The target is a rubrerythrin family protein from Selenomonadales, and the sequence used here may be a single domain of it. Its binding site is mostly helical, with small alanines and larger hydrophobic side chains bordered by charged residues.

Target sequence: MTVKQDLQKAIAAAKAAQGTYAQFAVATTDQALKQTFESMEKDMVRHLMQLNHRLGIVQDNQGSLNGQNTGQ

Starting minibinder, 77 residues long: MDEDVLRLFRGLLRTFKRFVLIVARAAASGKLSPPAPKRAKALFKLFKSFWRDISDGEETDEEAVAEIEAIVREEEE

Here is the predicted structure of the unmutated complex.
């Protein structure tokens, strides 16, 4: 399994988790719990940014240099 | 495997585990509806199984992943 595929799967899982965190934050009226889920959603956004950044590096190595990858 | 990528995955796994614990505590306190702990646990098991699939030396169980997805899907119906 390639690093690119692993990152793409991790990004998909993180997006699902982010949506779930946001849903739970909206669904609860307990202010402390709502803040906790919102904090976890923000943490997941940071993870997604890191994952997307890493994916971009992998894709740049394959595409932007044009010398390394014509067939992926 | 890239060590930076593995570190990101481990951080993600830790975040999912923490989420499950928080949901369980909230449900025990009556702050969440009854399906919430099951849904959170199913999401964690799905991600943990996926993570084991990409980790060397740990077992991978596509059947376990599919079972968890089926449970989550039934809960939504």

The binder meets the site with its first two helices and nearby loops. Helix 1 runs from the target's Arg54 past Met44 to Leu33, while helix 2 lies along the stretch from target Asp6 to Phe24. All structures and outcomes described here are computed predictions, not measurements. Each trial makes replacements in the template, meaning the best binder so far, and is ranked against it.

## Trial 1

Phe16Leu/Lys31Glu/Leu43Asn ranks lower than the starting design. In the template, binder Phe16 rests against target Ala17 and Met44, binder Leu43 covers target Ala17 and Thr20, and binder Lys31 forms a salt bridge with target Asp30. The variant cannot be placed reliably, so its contacts are unknown. Setting an acid beside an acid and weakening the hydrophobic surface are both plausible costs.

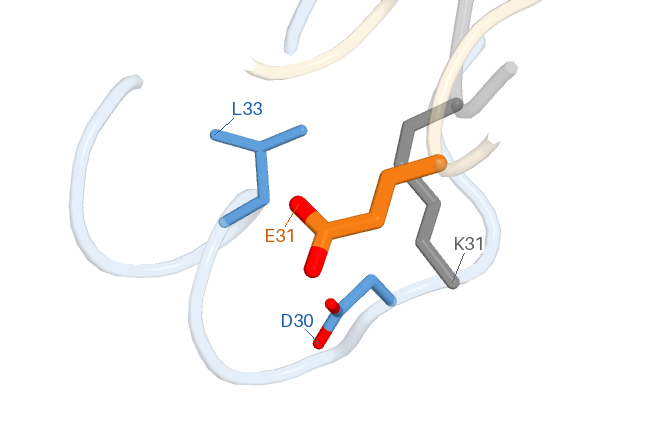
Lys31Glu is shown near target Asp30 and Leu33, with the old side chain gray, the new one orange and target residues blue. The close-ups each come from a single predicted structure, whose polar contacts are dashed; the text follows the consensus of the predictions, so the two can differ.

## Trial 2

Lys31Gln/Leu32Ile also ranks lower. Both positions lie in the loop after the binder's first helix, where Leu32 touches target Leu33 and Phe37. Glutamine removes the charge that pairs with target Asp30, and isoleucine branches closer to the backbone than leucine. Either could unsettle the loop, but there is no dependable pose to inspect.

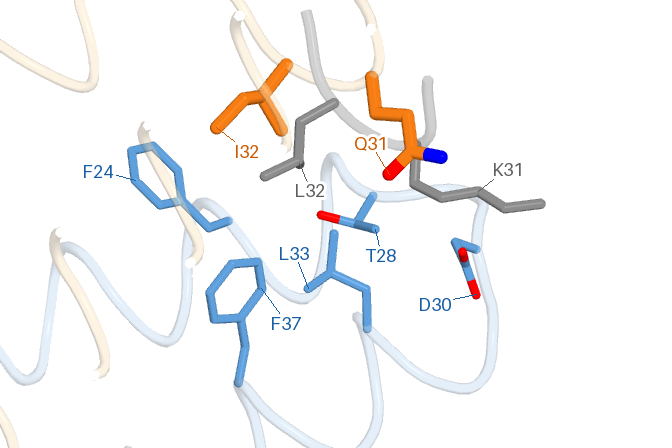
Lys31Gln and Leu32Ile appear with target Asp30, Leu33 and Phe37.

## Trial 3

With Thr15Ser/Glu67Val, the design ranks higher and becomes the template. On helix 1, Thr15 touches target Met44 and hydrogen-bonds to target His47; the smaller serine bonds to target Tyr21 instead. Binder Arg18 gains contact with target Met40 and binder Leu32 with target Phe24, although some packing elsewhere is lost. Position 67, on helix 3, has no steady contact before or after, so the serine is the likelier cause, though it is not tested alone.

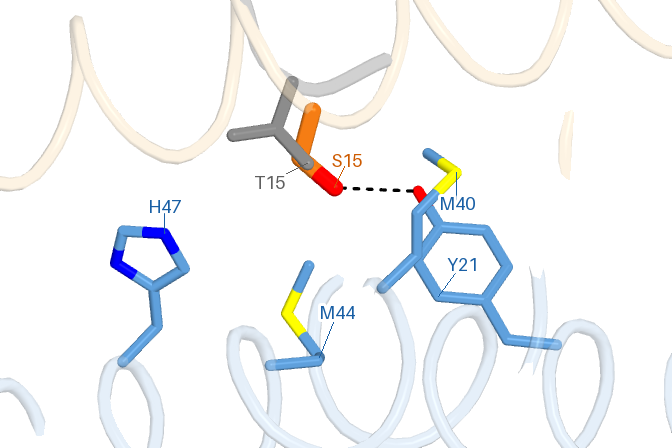
Thr15Ser is drawn among target Tyr21, Met40, Met44 and His47.

## Trial 4

Met1Lys/Leu12His ranks far lower. The binder's Met1 touches target Val3, and its Leu12 nestles among target Ala10, Ala14 and Met44. A polar histidine would find few hydrogen-bond partners in that hydrophobic patch. This may explain the drop, but the complex is too uncertain to read and the lysine could contribute.

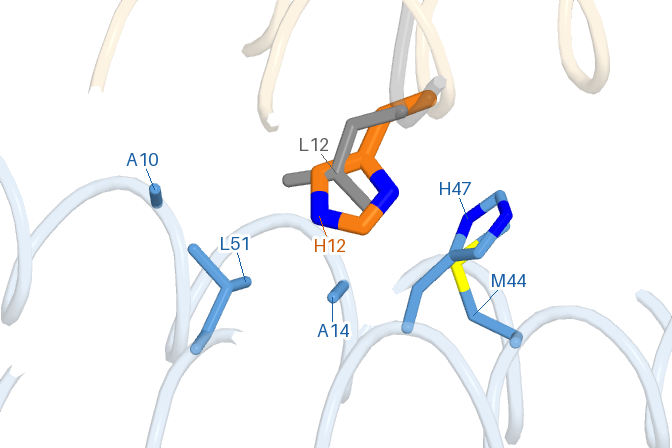
Leu12His is shown with target Ala10, Ala14 and Met44.

## Trial 5

Ala24Val/Ala36Met leaves the ranking essentially unchanged, and the template stays. Binder position 24 makes no lasting contact with either side chain. On helix 2, methionine meets target Phe24 just as alanine does, so the extra length finds no new partner. Elsewhere, binder Lys31 gains packing against target Asp30, while binder Asp2 loses its salt bridge to target Arg54.

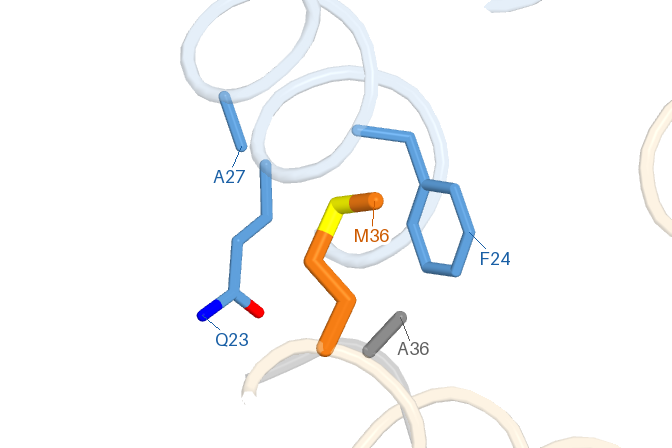
Ala36Met appears beside target Gln23, Phe24 and Ala27.

## Trial 6

Asp2Gln/Ser15Trp ranks lower. Neutral glutamine cannot keep the salt bridge to target Arg54, and tryptophan puts a bulky ring system where a small hydroxyl residue bonds to target Tyr21. Lost attraction and crowding are reasonable suspects, although the prediction gives no trustworthy arrangement to confirm them.

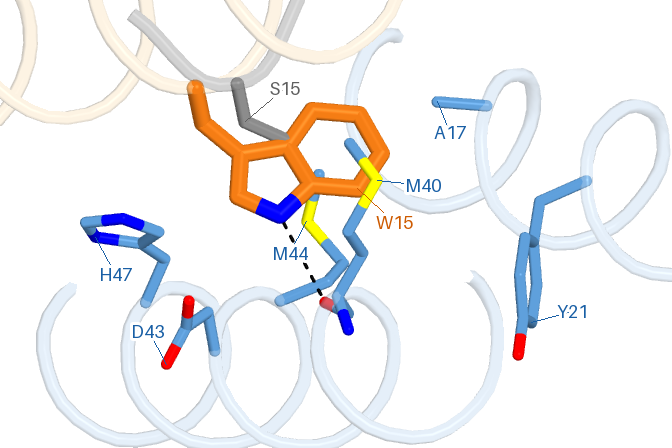
Ser15Trp is drawn with target Tyr21, Met40, Met44 and His47.

## Trial 7

Phe9Glu/Gly11Phe/Pro35Gly ranks about level with the template and is not kept. Binder Phe9 lies against target Asp6, Leu7, Ala10 and Leu51; glutamate gives up this packing and brings a negative charge close to that aspartate. Meanwhile, the binder's new Phe11 and its Leu8 both engage target His47, and its position 35 stays out of steady contact. Gains around the histidine may offset the loss at position 9.

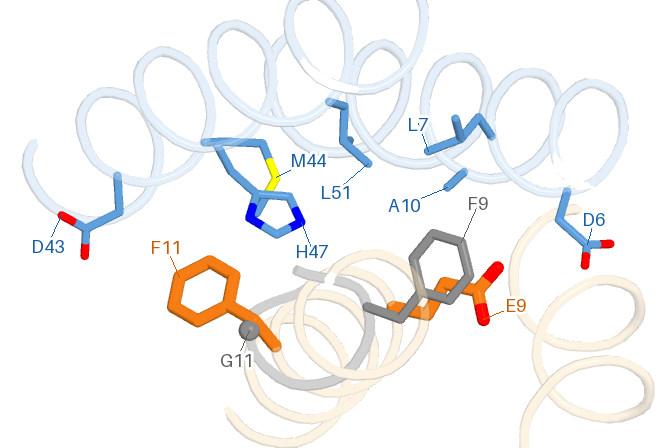
Phe9Glu and Gly11Phe are shown with target Asp6, Leu7, His47 and Leu51.

## Trial 8

The design carrying Val5Tyr/Phe16Trp/Phe19Thr ranks lower. Along helix 1, position 5 moves from target Arg54 to Val3, Asp6 and Leu7, while position 16 trades target Ala17 for Ala14 and Met44. Binder Thr19 gives up the ring's contacts with target Thr20, Phe24 and Phe37 and hydrogen-bonds to target Tyr21, which binder Ser15 releases. New contacts seem to displace useful old ones here, but no single replacement can be blamed.

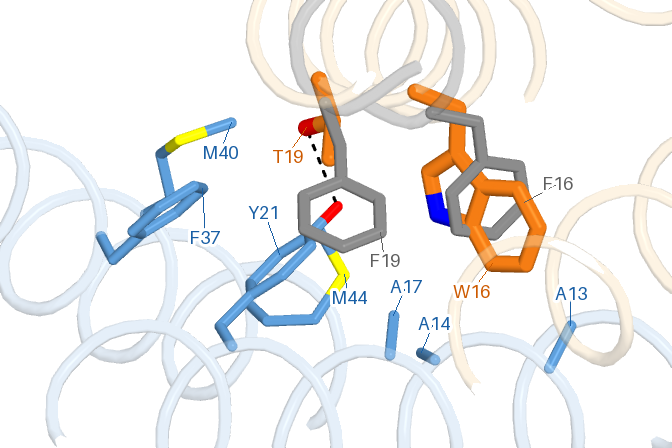
Phe16Trp and Phe19Thr appear among target Ala13, Ala14, Tyr21 and Met44.

## Trial 9

Val5Thr/Ala36Met/Leu46Ile ranks higher, and all three replacements are carried forward. Threonine resembles valine in shape, but it turns a packing contact with target Arg54 into a hydrogen bond and also touches target Leu7. On helix 2, Met36 reaches target Ala27 as well as Phe24, and Ile46 covers target Ala16 as well as Ala13. Ala36Met brings no net gain in trial 5, so the benefit may come from its new companions or from the combination.

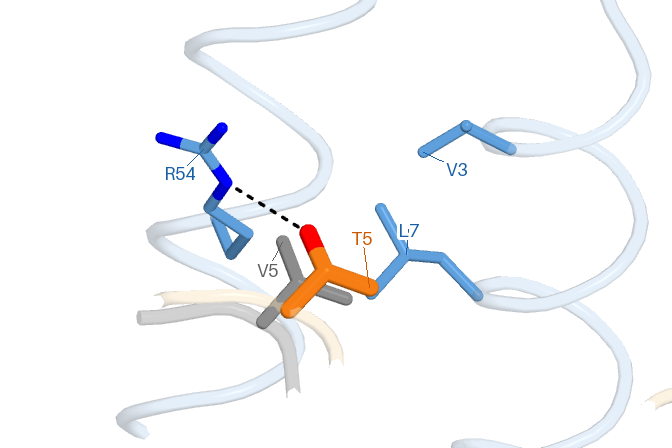
Val5Thr is shown beside target Val3, Leu7 and Arg54.

## Trial 10

The ranking holds roughly steady for Gly11Ser/Asp53Ser, so the template is retained. Binder position 11 only grazes target His47 as either residue. On helix 2, Asp53 forms a salt bridge with target Lys9, and serine substitutes a hydrogen bond. Keeping a polar partner for the lysine may be enough.

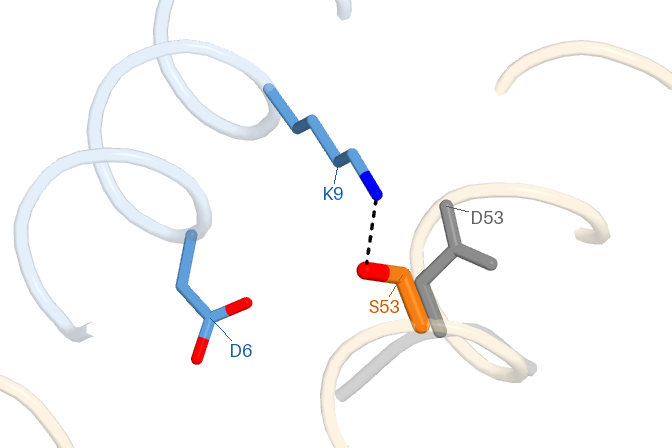
Asp53Ser is drawn with target Asp6 and Lys9.

## Trial 11

Thr5Ser/Leu8Tyr/Ala40Leu ranks lower. Binder Ser5 loses the hydrogen bond to target Arg54 and only brushes target Val3 and Leu7. Binder Tyr8 keeps leucine's partners, target Gln50, Leu51 and Arg54, but the neighbouring Phe9 comes away from target Leu7 and Leu51. Binder Leu40 loses alanine's contact with target Phe24, suggesting that added bulk can disturb a close fit.

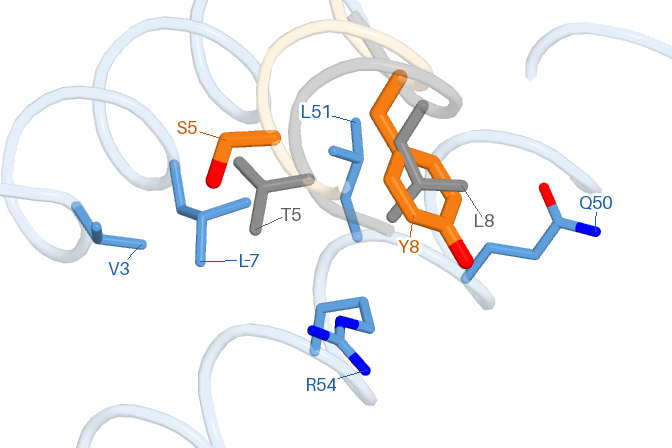
Leu8Tyr and Thr5Ser appear with target Leu7, Gln50, Leu51 and Arg54.

## Trial 12

Gly11Ser/Phe19Gly/Pro37Leu ranks higher and gives the new template. Binder Phe19 contacts target Thr20, Tyr21, Phe24 and Phe37, whereas glycine scarcely reaches target Tyr21 and Met40. Binder Ser15 switches its hydrogen bonding from target Tyr21 to His47, which binder Leu12 now touches too. Binder position 11 remains marginal, and position 37 makes no steady contact.

The contacts do not fully explain this gain. Removing the ring may let the helices settle differently, or replacing proline may alter the start of helix 2.

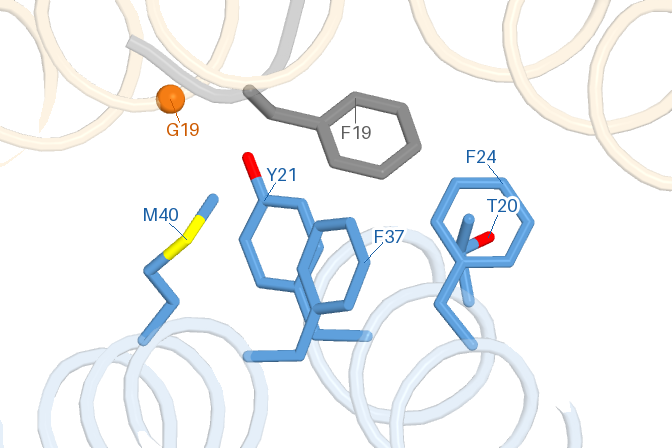
Phe19Gly is shown among target Thr20, Tyr21, Phe24, Phe37 and Met40.

## Trial 13

A lower rank follows from Leu43Pro/Ile46Leu/Phe47His. Binder Leu43 spans target Ala16, Ala17, Thr20 and Tyr21, while proline makes only glancing contact and lacks the backbone NH that a helix uses for hydrogen bonding. Binder position 46 loses target Ala13, and position 47 goes from skimming that alanine to touching target Lys9. The binder's Arg39 and Asp53 also lose interactions, consistent with a disturbance along helix 2.

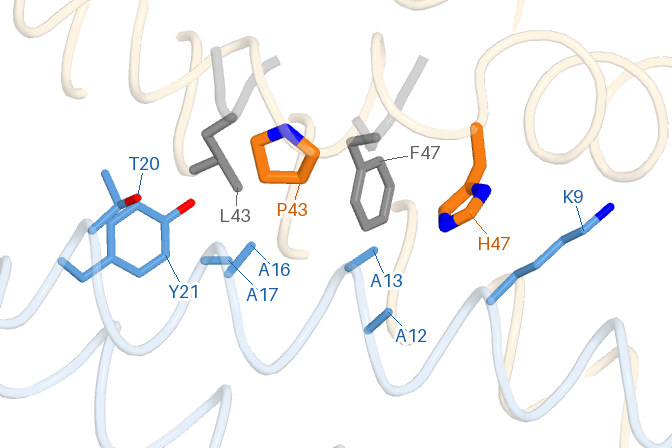
Leu43Pro and Phe47His are drawn with target Lys9, Ala13, Ala17 and Thr20.

## Trial 14

Ile22Val/Glu59Arg ranks higher, and both replacements enter the template. On helix 1, the smaller valine keeps isoleucine's contacts with target Thr36 and Met40. Binder position 59 lies in a loop and has no steady target partner with either charge. Binder Thr5 gains contact with target Val3, but otherwise the contacts offer little explanation.

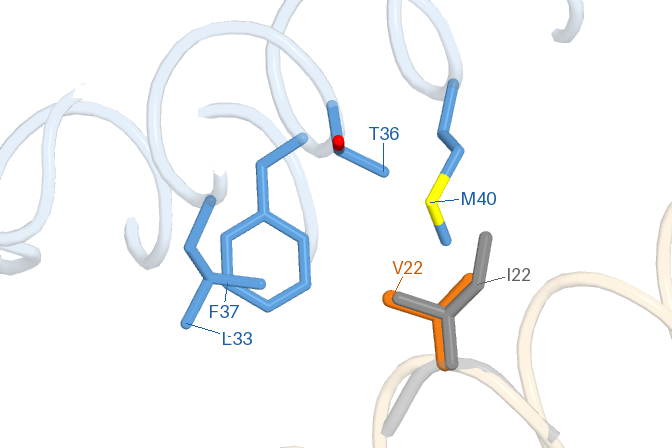
Ile22Val appears near target Leu33, Thr36, Phe37 and Met40.

## Trial 15

Glu3Pro/Phe9Ile/Ser55Asn ranks lower. Where the binder's Phe9 covers target Asp6, Leu7, Ala10 and Leu51, isoleucine just skims the aspartate and alanine. The salt bridge from binder Arg18 to target Asp43 also disappears. Binder positions 3 and 55 make no consistent contact, so lost packing is a likely cause, though effects on the binder's own helices remain possible.

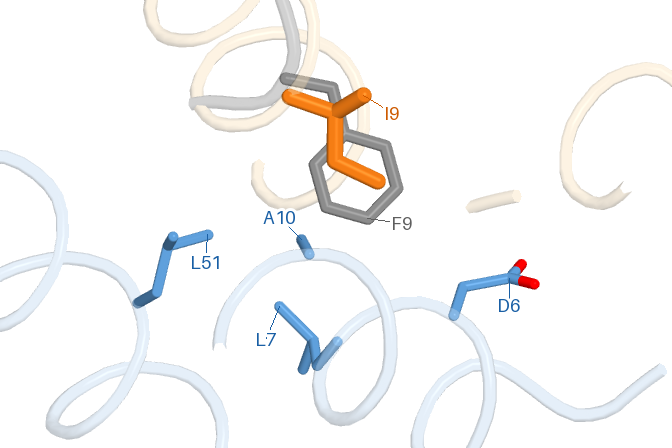
Phe9Ile is shown with target Asp6, Leu7, Ala10 and Leu51.

## Trial 16

With Asp4Glu/Phe9Leu/Val65Ile, the design ranks lower. Binder Glu4 still touches target Arg54 but loses aspartate's salt bridge, and Leu9 makes only faint contact with the patch that phenylalanine covers. Binder Arg18 again parts from target Asp43, while position 65 on helix 3 has no steady contact. Even conservative replacements can apparently spoil the reach and shape that a site favors.

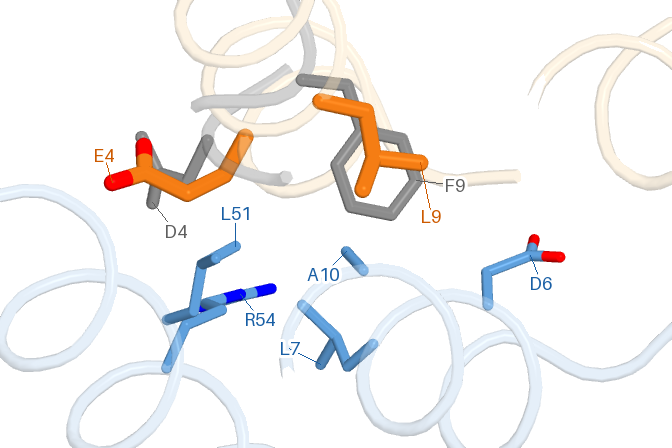
Phe9Leu and Asp4Glu appear with target Asp6, Ala10, Leu51 and Arg54.

## The resulting design

The best design is the template from trial 14. It ranks far higher than the start, has a confidently predicted interface, and carries Val5Thr/Gly11Ser/Thr15Ser/Phe19Gly/Ile22Val/Ala36Met/Pro37Leu/Leu46Ile/Glu59Arg/Glu67Val.

Final sequence: MDEDTLRLFRSLLRSFKRGVLVVARAAASGKLSPPMLKRAKALFKIFKSFWRDISDGERTDEEAVAVIEAIVREEEE

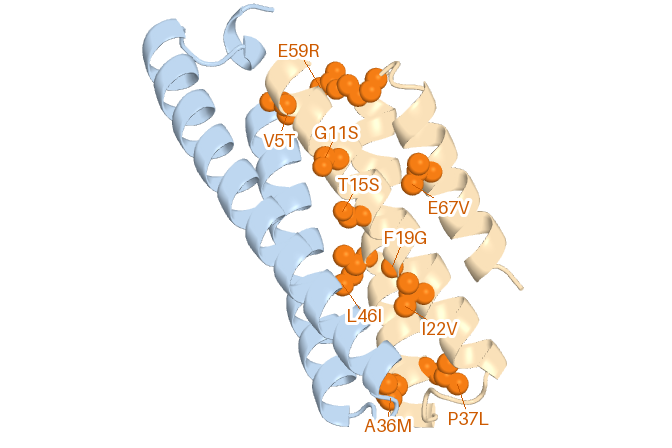
The whole final complex shows the target in pale blue and the binder in pale orange, with side chains that differ from the start as orange spheres.

## What this target wants

The predictions favor a hydrophobic face spread over two binder helices. On helix 1, Leu8, Phe9, Leu12 and Phe16 cover the region around target Ala10, Met44 and Leu51. On helix 2, Met36 and a small Ala40 meet target Phe24, while Leu43, Ile46, Phe47 and Phe50 lie along the target's alanine-rich stretch.

Higher-ranking designs also carry compact residues on helix 1: threonine at 5 and serine at 15, which hydrogen-bond to target Arg54 and His47, with glycine at 19 and valine at 22. Around the edge, the favored design pairs opposite charges. Binder Asp2 and Asp4 face target Arg54, binder Arg18 faces target Asp43, and binder Lys31 faces target Asp30. Opposite target Lys9, either aspartate or serine appears acceptable at binder position 53.

The predictions disfavor designs with polar residues at binder positions 12 or 43, proline at 43, tryptophan at 15, or no positive charge at 31. Designs with leucine or isoleucine at 9 also rank lower, although phenylalanine is dispensable in one variant that gains contacts elsewhere. Because every trial combines replacements, these preferences are inferences about predicted binding.